# Side-chain chemistry at a minibinder interface with Spherulin-1A

The site on the cupin type-1 domain of Spherulin-1A, from *Physarum polycephalum*, poses a mixed chemical problem. Aromatic and aliphatic side chains lie beside loops rich in glycine and threonine, so a binder must cover nonpolar surface without burying polar groups that lack a partner.

Target sequence: FDFKNSKLGVTQGTGGKTVATSRTNFPAVIGHNVAMTVGFIEACGINLPHTHPRATEINFIASGKFEAGFFLENQAKFIGHTLEAGMATVFPQGAIHFEINMNCEPAMFVAAFNNEDPGVQTTASSFFGLPADVVGVSLNISSIQTV

Starting minibinder, 94 residues: GEDAWAFRFRDGDDYLLILIARRENDDGEIRYIVLAISYPEEYSPKEIQNQRPSDDEDDPIRLEVFFNIPLEEALRRAREVVEEFVRRARRRRR

Structure prediction before any mutation:
């Protein structure tokens, strides 16, 4: 699978792209419980908070520098790291996690999964909207919820 | 320890997601990351996933990142983000 030139598994935005492989586009992983995603993240780009509902991720920084972290649910303990090339971290299955490119140049991470079909849920898919009255409460500094 | 708070807001057909993460820097100082993204309901999850901050006020997808800031500034920035979100959402409905 050619991650650099693939038209398959691409999620593109202004902050870069991720190229995901799974049993759906990379038949060689079928029956082996592995998958891989590569992030080509532009300067100041962010792979925004998301989850993998069916897999744990090990994330290796191939180039550049990222701020990355995770938490299991709202108000849970945040585990965050500044990661440079050659470093890795683990995002447990279902954990909300993100990667921020700290550099003024493109950066790259490699995510490996312990399931051939990891899935992805973005923060938008994981959150339901709040009523407008809740937005009004959040305009007061004392009403930003902490636990 | 380190903590994270996620807030989800909706005003009409617009969504705002804010993450505030508390962490200790290498020098032991407590600092915060504020990540905020707002977008209209018609945008798919893929369309909002990989973003960078935008200078264009007319951009329907708005990402703001405040990195390595103290608590008082994090709370002020989060409030400003919510206030601007409400103003933008209401302008779109006029």
């Amino acid at each position: 699978f050619d991650f650099k030139n693939s038209k398959l598994g691409v999620t593109q935005g202004t902050g870069g792209k991720t190229v995901a492989t799974s049993r759906t586009n990379f038949p060689a992983v079928i029956g082996h419980n592995v998958a891989m995603t590569v992030g080509f993240i532009e300067a100041c780009g962010i792979n925004l908070p998301h989850t993998h509902p069916r897999a744990t991720e090990i994330n290796f920084i191939a180039s550049g520098k990222f701020e990355a972290g995770f938490f299991l649910e709202n108000q849970a303990k945040f585990i965050g790291h500044t990661l440079e090339a050659g470093m890795a971290t683990v995002f447990p299955q279902g954990a909300i996690h993100f990667e921020i490119n700290m550099n003024c140049e493109p950066a790259m991470f490699v995510a490996a999964f312990n399931n051939e079909d990891p899935g992805v849920q973005t923060t938008a898919s994981s959150f339901f909207g709040l009523p407008a009255d809740v937005v009004g409460v959040s305009l007061n500094i004392s009403s930003i919820q902490t636990v | 320890g380190e903590d994270a708070w996620a807030f989800r807001f909706r005003d009409g057909d617009d969504y705002l997601l804010i993450l505030i993460a508390r962490r200790e820097n290498d020098d032991g100082e407590i600092r915060y990351i504020v990540l905020a993204i707002s977008y209209p309901e018609e945008y798919s999850p893929k369309e909002i996933q990989n973003q960078r901050p935008s200078d264009d006020e007319d951009d329907p997808i708005r990402l703001e990142v405040f990195f390595n800031i103290p608590l008082e500034e994090a709370l002020r920035r989060a409030r400003e983000v919510v206030e601007e979100f409400v103003r933008r959402a209401r302008r779109r409905r006029r």

All structures here are computed, and every verdict on binding comes from a prediction about the interface, not a measurement. Each mutant is made from the running best and compared with it.

## 1. A6I and A21L

The mutant carrying A6I and A21L ranks higher than the start and becomes the running best. On binder strand 1, A6 touches target F127, whereas I6 lies against target F71 and makes a backbone hydrogen bond to N74. On strand 2, L21 keeps the alanine's contact with target F78 and also reaches F98. Larger aliphatic groups probably cover this aromatic patch more fully, although neither mutation is tested alone.

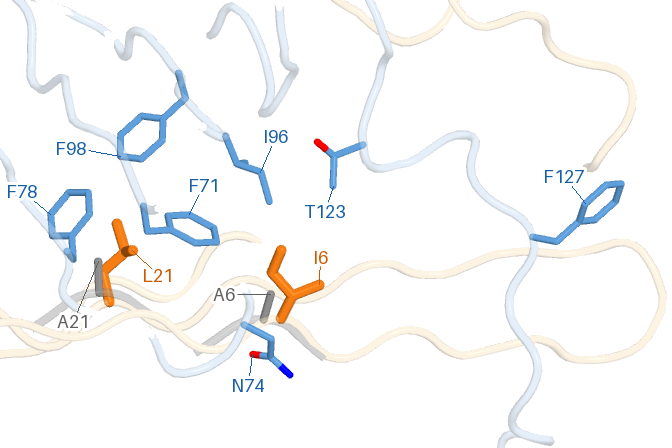
A6I and A21L near target F71, F78 and F98, with old side chains gray, new ones orange and target residues blue. The close-ups each come from a single predicted structure, whose polar contacts are dashed; a bond that most other predictions lack is treated as absent in the text.

## 2. R8E and L21M

With R8E and L21M the design ranks lower, and neither is kept. Binder position 8, on strand 1, touches target F128 with either charge, and M21 meets target F78 and F98 as leucine does. Elsewhere, binder F9 loses target A132. The contacts give no clear explanation, though charge reversal or methionine's flexibility could contribute.

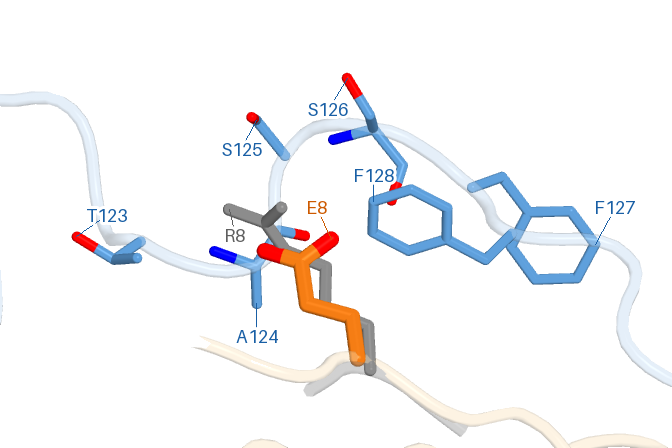
R8E beside the target loop from T123 to F128.

## 3. Y15R, Y39F and L71R

Together, Y15R, Y39F and L71R rank higher, and all are carried forward. On strand 2, binder position 15 trades packing against target F128 for a glancing contact with S126. On strand 3, F39 still rests on target A124 but lacks the hydroxyl that bonds to the backbone of A124 and S125. On helix 2, R71 adds a hydrogen bond to the existing contact with target Q145. Binder R8 and R10 also gain bonds to the target backbone at L130 and G129, so the benefit may be partly indirect.

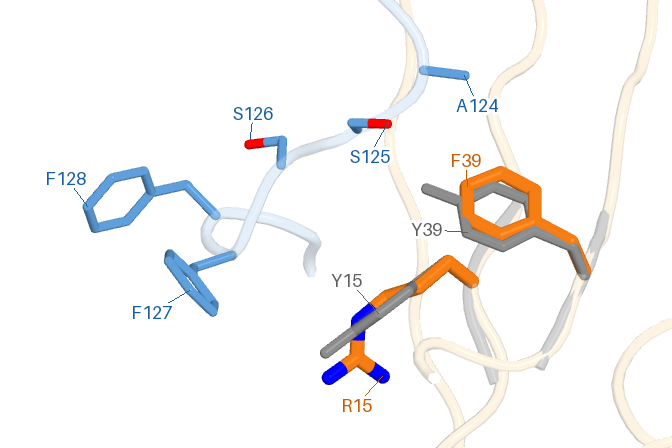
Y39F and Y15R beside target A124, S125, S126 and F128.

## 4. L17F, N50K and F85D

The combination of L17F, N50K and F85D ranks far lower and is discarded. No reliable arrangement of the complex emerges, so only the old contacts are known. Binder L17, on strand 2, rests on target T123 and A124, and F85, on helix 2, covers target A132. Binder loop residue N50 bonds to the target backbone at T11, T14 and G15. Crowding, a lost amide bond or a charge placed against nonpolar surface could each be responsible.

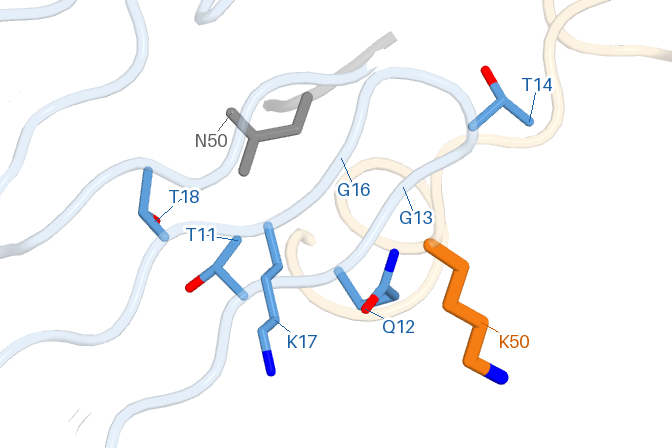
N50K, overlaid on the earlier design's pose, near target T11, T14 and G16.

## 5. R15Y and A78Y

R15Y with A78Y ranks lower, leaving the running best unchanged. The restored Y15 meets target F127 instead of grazing S126. On helix 2, Y78 reaches target V135, where alanine only brushes I141. Despite this added packing, binder D3 and R8 lose hydrogen bonds to the target backbone, which may outweigh it.

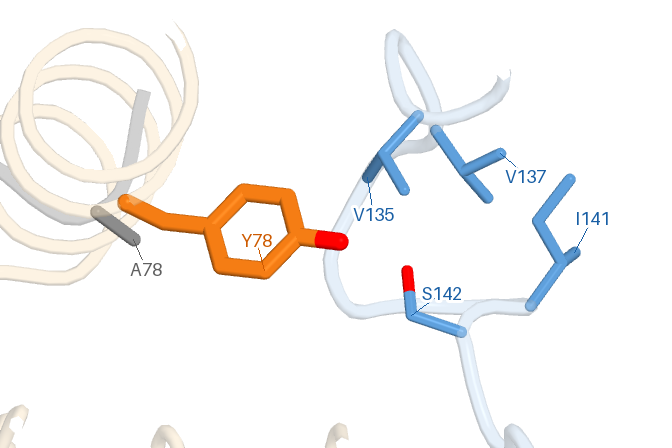
A78Y near target V135, V137 and I141.

## 6. Y32S, Q51F and F67W

Introducing Y32S, Q51F and F67W gives a mutant that ranks far lower and is dropped. Its position on the target is uncertain. Beforehand, binder Y32 on strand 3 grazes target Q145, and F67 on strand 4 covers target I100 and M102. Binder loop residue Q51 hydrogen-bonds to target T14 and pairs backbones with I46. Phenylalanine cannot supply glutamine's side-chain bonding, a plausible cost, though the other mutations may matter as much.

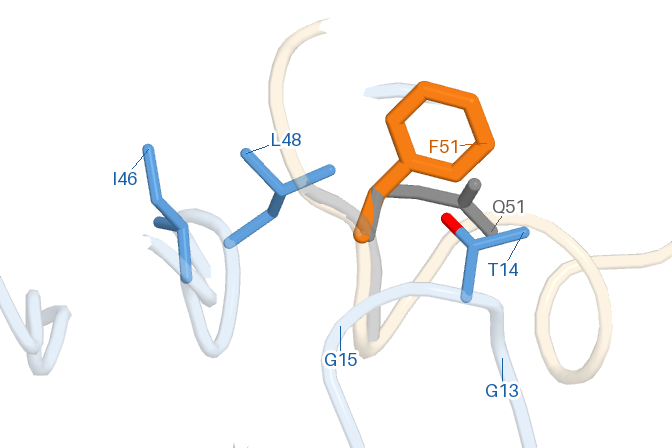
Q51F near target T14, I46 and L48.

## 7. E2P, F39P and L63V

The E2P, F39P and L63V mutant ranks far lower and is not retained. Binder position 2, in the N-terminal loop, touches target Q75 before and after. P39 scarcely reaches target A124, which phenylalanine covers, and position 63 on strand 4 shifts from target I46 to L48. Binder L35 loses I46 too. Uncovering that isoleucine may hurt, as may placing proline, which has no backbone NH, in a strand.

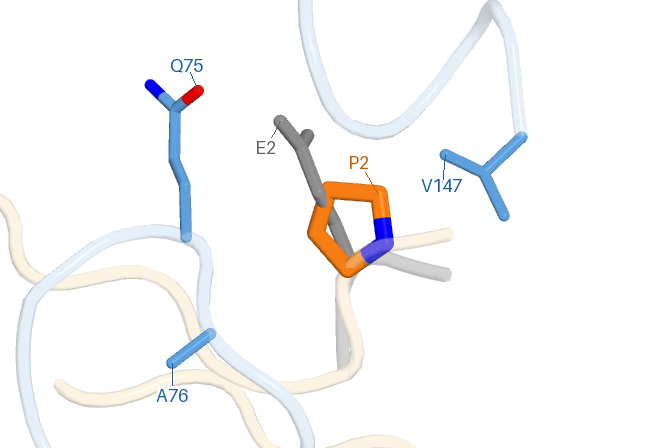
E2P near target Q75 and A76.

## 8. Q49E and R79F

Paired, Q49E and R79F rank far lower, and both are set aside. On helix 1, binder Q49 hydrogen-bonds to target N47, T122 and the L48 backbone. E49 keeps the N47 bond and the backbone pairing with L48, but loses the other bonds and the packing against target H50. On helix 2, F79 packs against target L139, whereas arginine skims I141. Glutamate's carboxylate cannot donate hydrogen bonds, which suggests, without isolating it, a need for the amide.

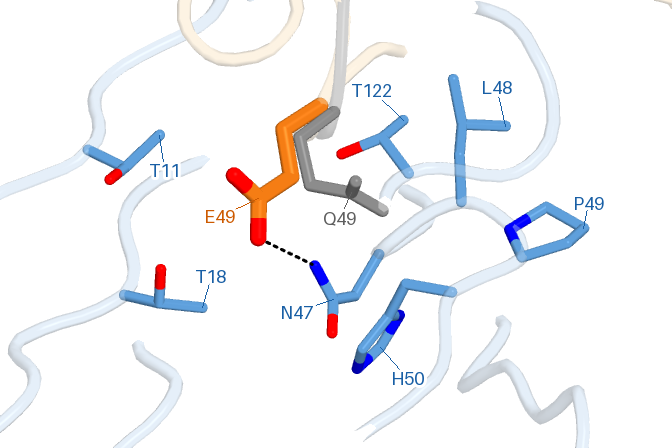
Q49E among target N47, L48, H50 and T122.

## 9. R10Y and I37K

A design with R10Y and I37K ranks far lower and is rejected. It yields no trustworthy model of the complex. In the running best, binder R10 on strand 1 bonds to the target backbone at G129, L130 and A132, while I37 on strand 3 meets target L48. Tyrosine may disturb those bonds, and lysine would bring charge against a leucine.

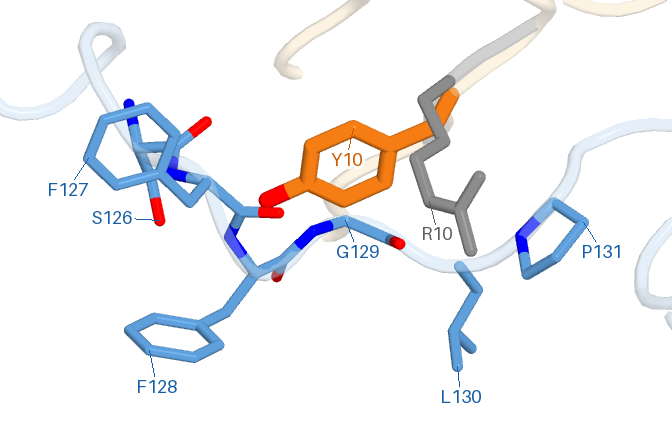
R10Y, overlaid on the earlier design's pose, near target G129, L130 and P131.

## 10. F9Y and R52F

F9Y and R52F together rank far lower, so the running best stands. The new contacts cannot be assigned with confidence. Binder F9, on strand 1, sits against target A132, V135 and L139, nonpolar surroundings that might tolerate a hydroxyl poorly. Binder loop residue R52 packs against target T14 and bonds to it through its backbone, an arrangement that phenylalanine might distort.

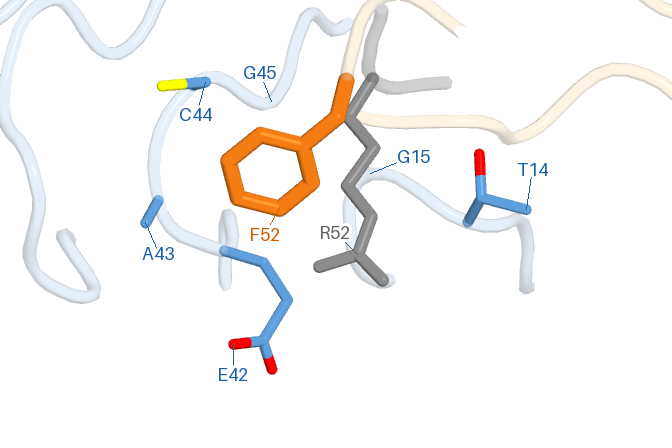
R52F, overlaid on the earlier design's pose, near target T14, G15 and C44.

## 11. L17I and R71P

After L17I and R71P, the design ranks far lower, and neither mutation persists. Binder I17 retains leucine's contacts with target T123 and A124 and adds F128. P71 gives up arginine's bond and packing with target Q145 and finds no stable replacement. Binder R8 also loses its bonds to target T123 and L130. These losses, perhaps with proline straining helix 2, may explain the fall.

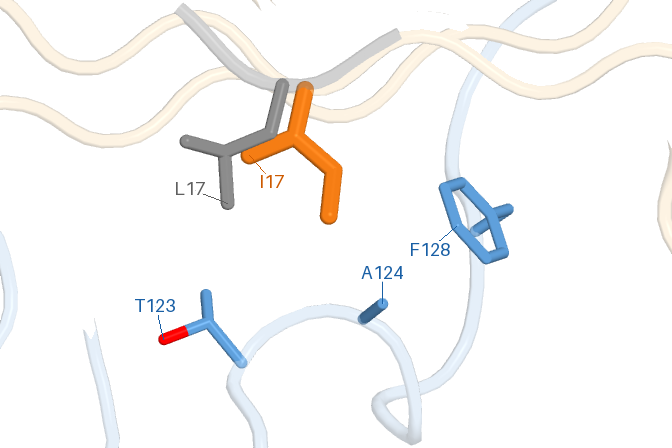
L17I beside target T123, A124 and F128.

## 12. E2P and L75E

The mutant with E2P and L75E ranks about level with the running best and does not replace it. Binder position 2 again keeps target Q75. On helix 2, E75 preserves leucine's packing against target I141 and adds a bond to its backbone, which may be why a charge is tolerated here.

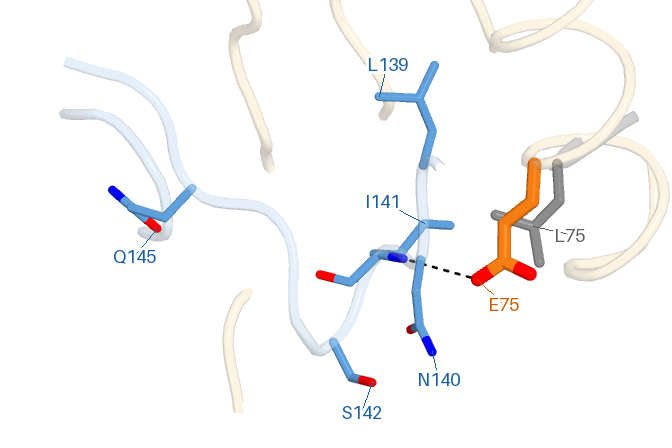
L75E near target N140, I141 and S142.

## 13. P45R, N50A and R52F

Combining P45R, N50A and R52F produces a far lower rank, and the mutations are abandoned. The binder cannot be placed reliably. Binder P45, on helix 1, only skims target T122 and S125, whereas N50 and R52 both bond to the target loop around T14. Alanine removes the N50 amide, so disruption there is plausible, though no single mutation can be blamed.

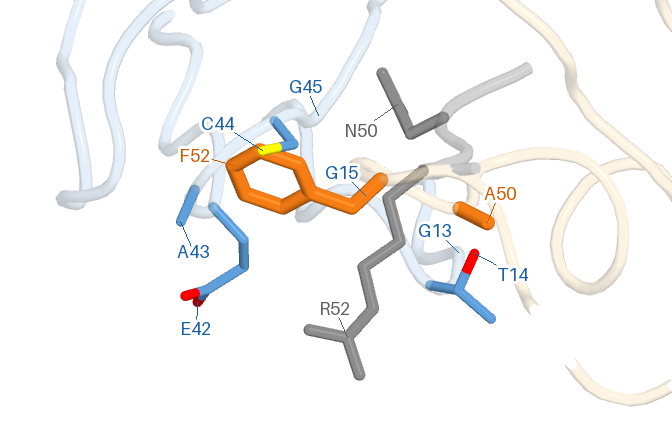
R52F and N50A, overlaid on the earlier design's pose, near target G13, T14 and G15.

## 14. E2P and F67R

With E2P and F67R, the mutant ranks higher and becomes the running best. Binder P2 maintains the contact with target Q75. On strand 4, binder position 67 exchanges packing against target I100 and M102 for a salt bridge with the target's E67. Because E2P also appears in level and far lower mutants, the new charge pair is the likelier cause, but it is never tested alone.

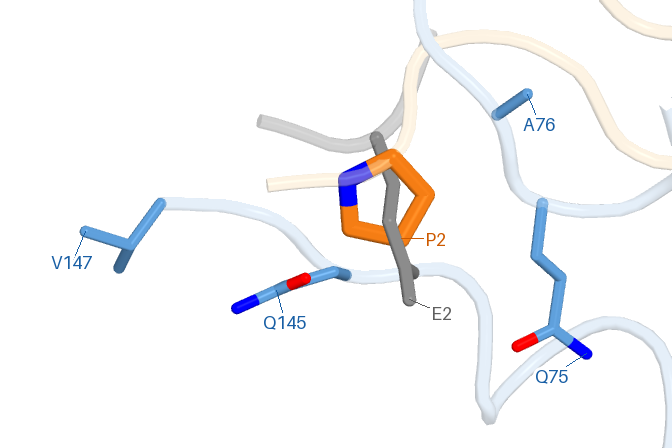
E2P near target Q75, A76 and V147.

## 15. P45R, Q49T and Q51E

The P45R, Q49T and Q51E mutant ranks far lower and is not adopted. No dependable complex is predicted. Before mutation, binder P45 rests on target S125, Q49 bonds to target N47, L48 and T122, and Q51 bonds to target T14 and I46. Threonine is probably too short to replace Q49 and glutamate lacks the donor of Q51, while losing proline may alter helix 1.

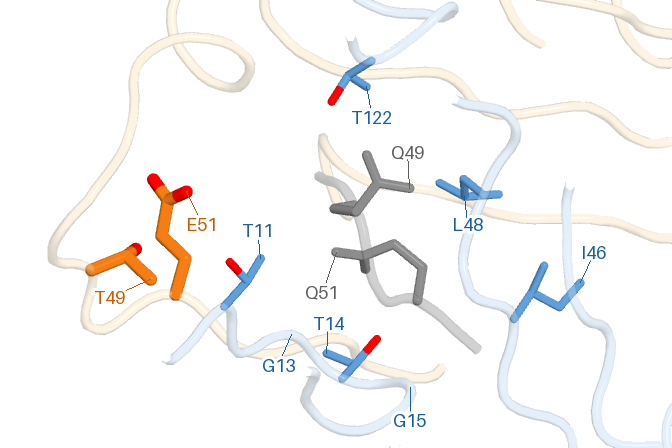
Q49T and Q51E, overlaid on the earlier design's pose, near target T14, I46, L48 and T122.

## What the target asks of a binder

The best design overall is mutant 14, which carries E2P, A6I, Y15R, A21L, Y39F, F67R and L71R. It ranks far higher than the start, and its interface is predicted with confidence.

Final sequence: GPDAWIFRFRDGDDRLLILILRRENDDGEIRYIVLAISFPEEYSPKEIQNQRPSDDEDDPIRLEVFRNIPREEALRRAREVVEEFVRRARRRRR

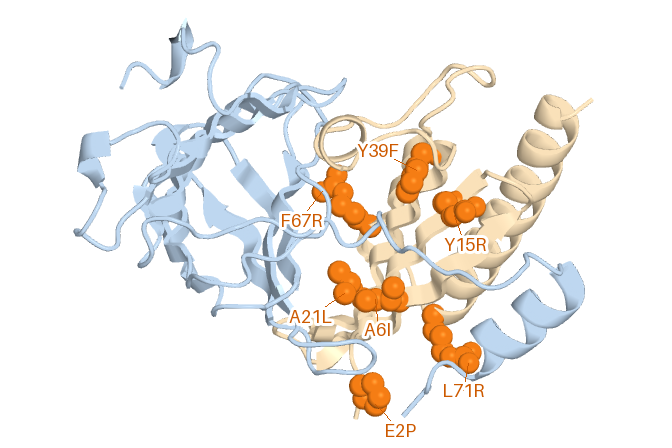
The final complex, with the target pale blue, the binder pale orange and side chains that differ from the start as orange spheres.

The predictions favor substantial aliphatic side chains at binder positions 6 and 21, against target F71, F78 and F98, and nonpolar ones at 35, 37 and 63, over target I46 and L48. They favor keeping the amides of binder Q49, N50 and Q51, along with R52, since every mutant altering this segment ranks far lower. Binder R8 and R10 bond to exposed target backbone, while F9 and F85 cover target A132. Arginine appears to suit binder position 67, where it joins R23 against target E67, and position 71, near the target's C-terminal end.

Because the mutations come in groups, these preferences remain inferences. The predictions argue against proline at binder positions 39 and 71, charge at 37 and 85, and extra packing that comes at the expense of hydrogen bonds to the target backbone.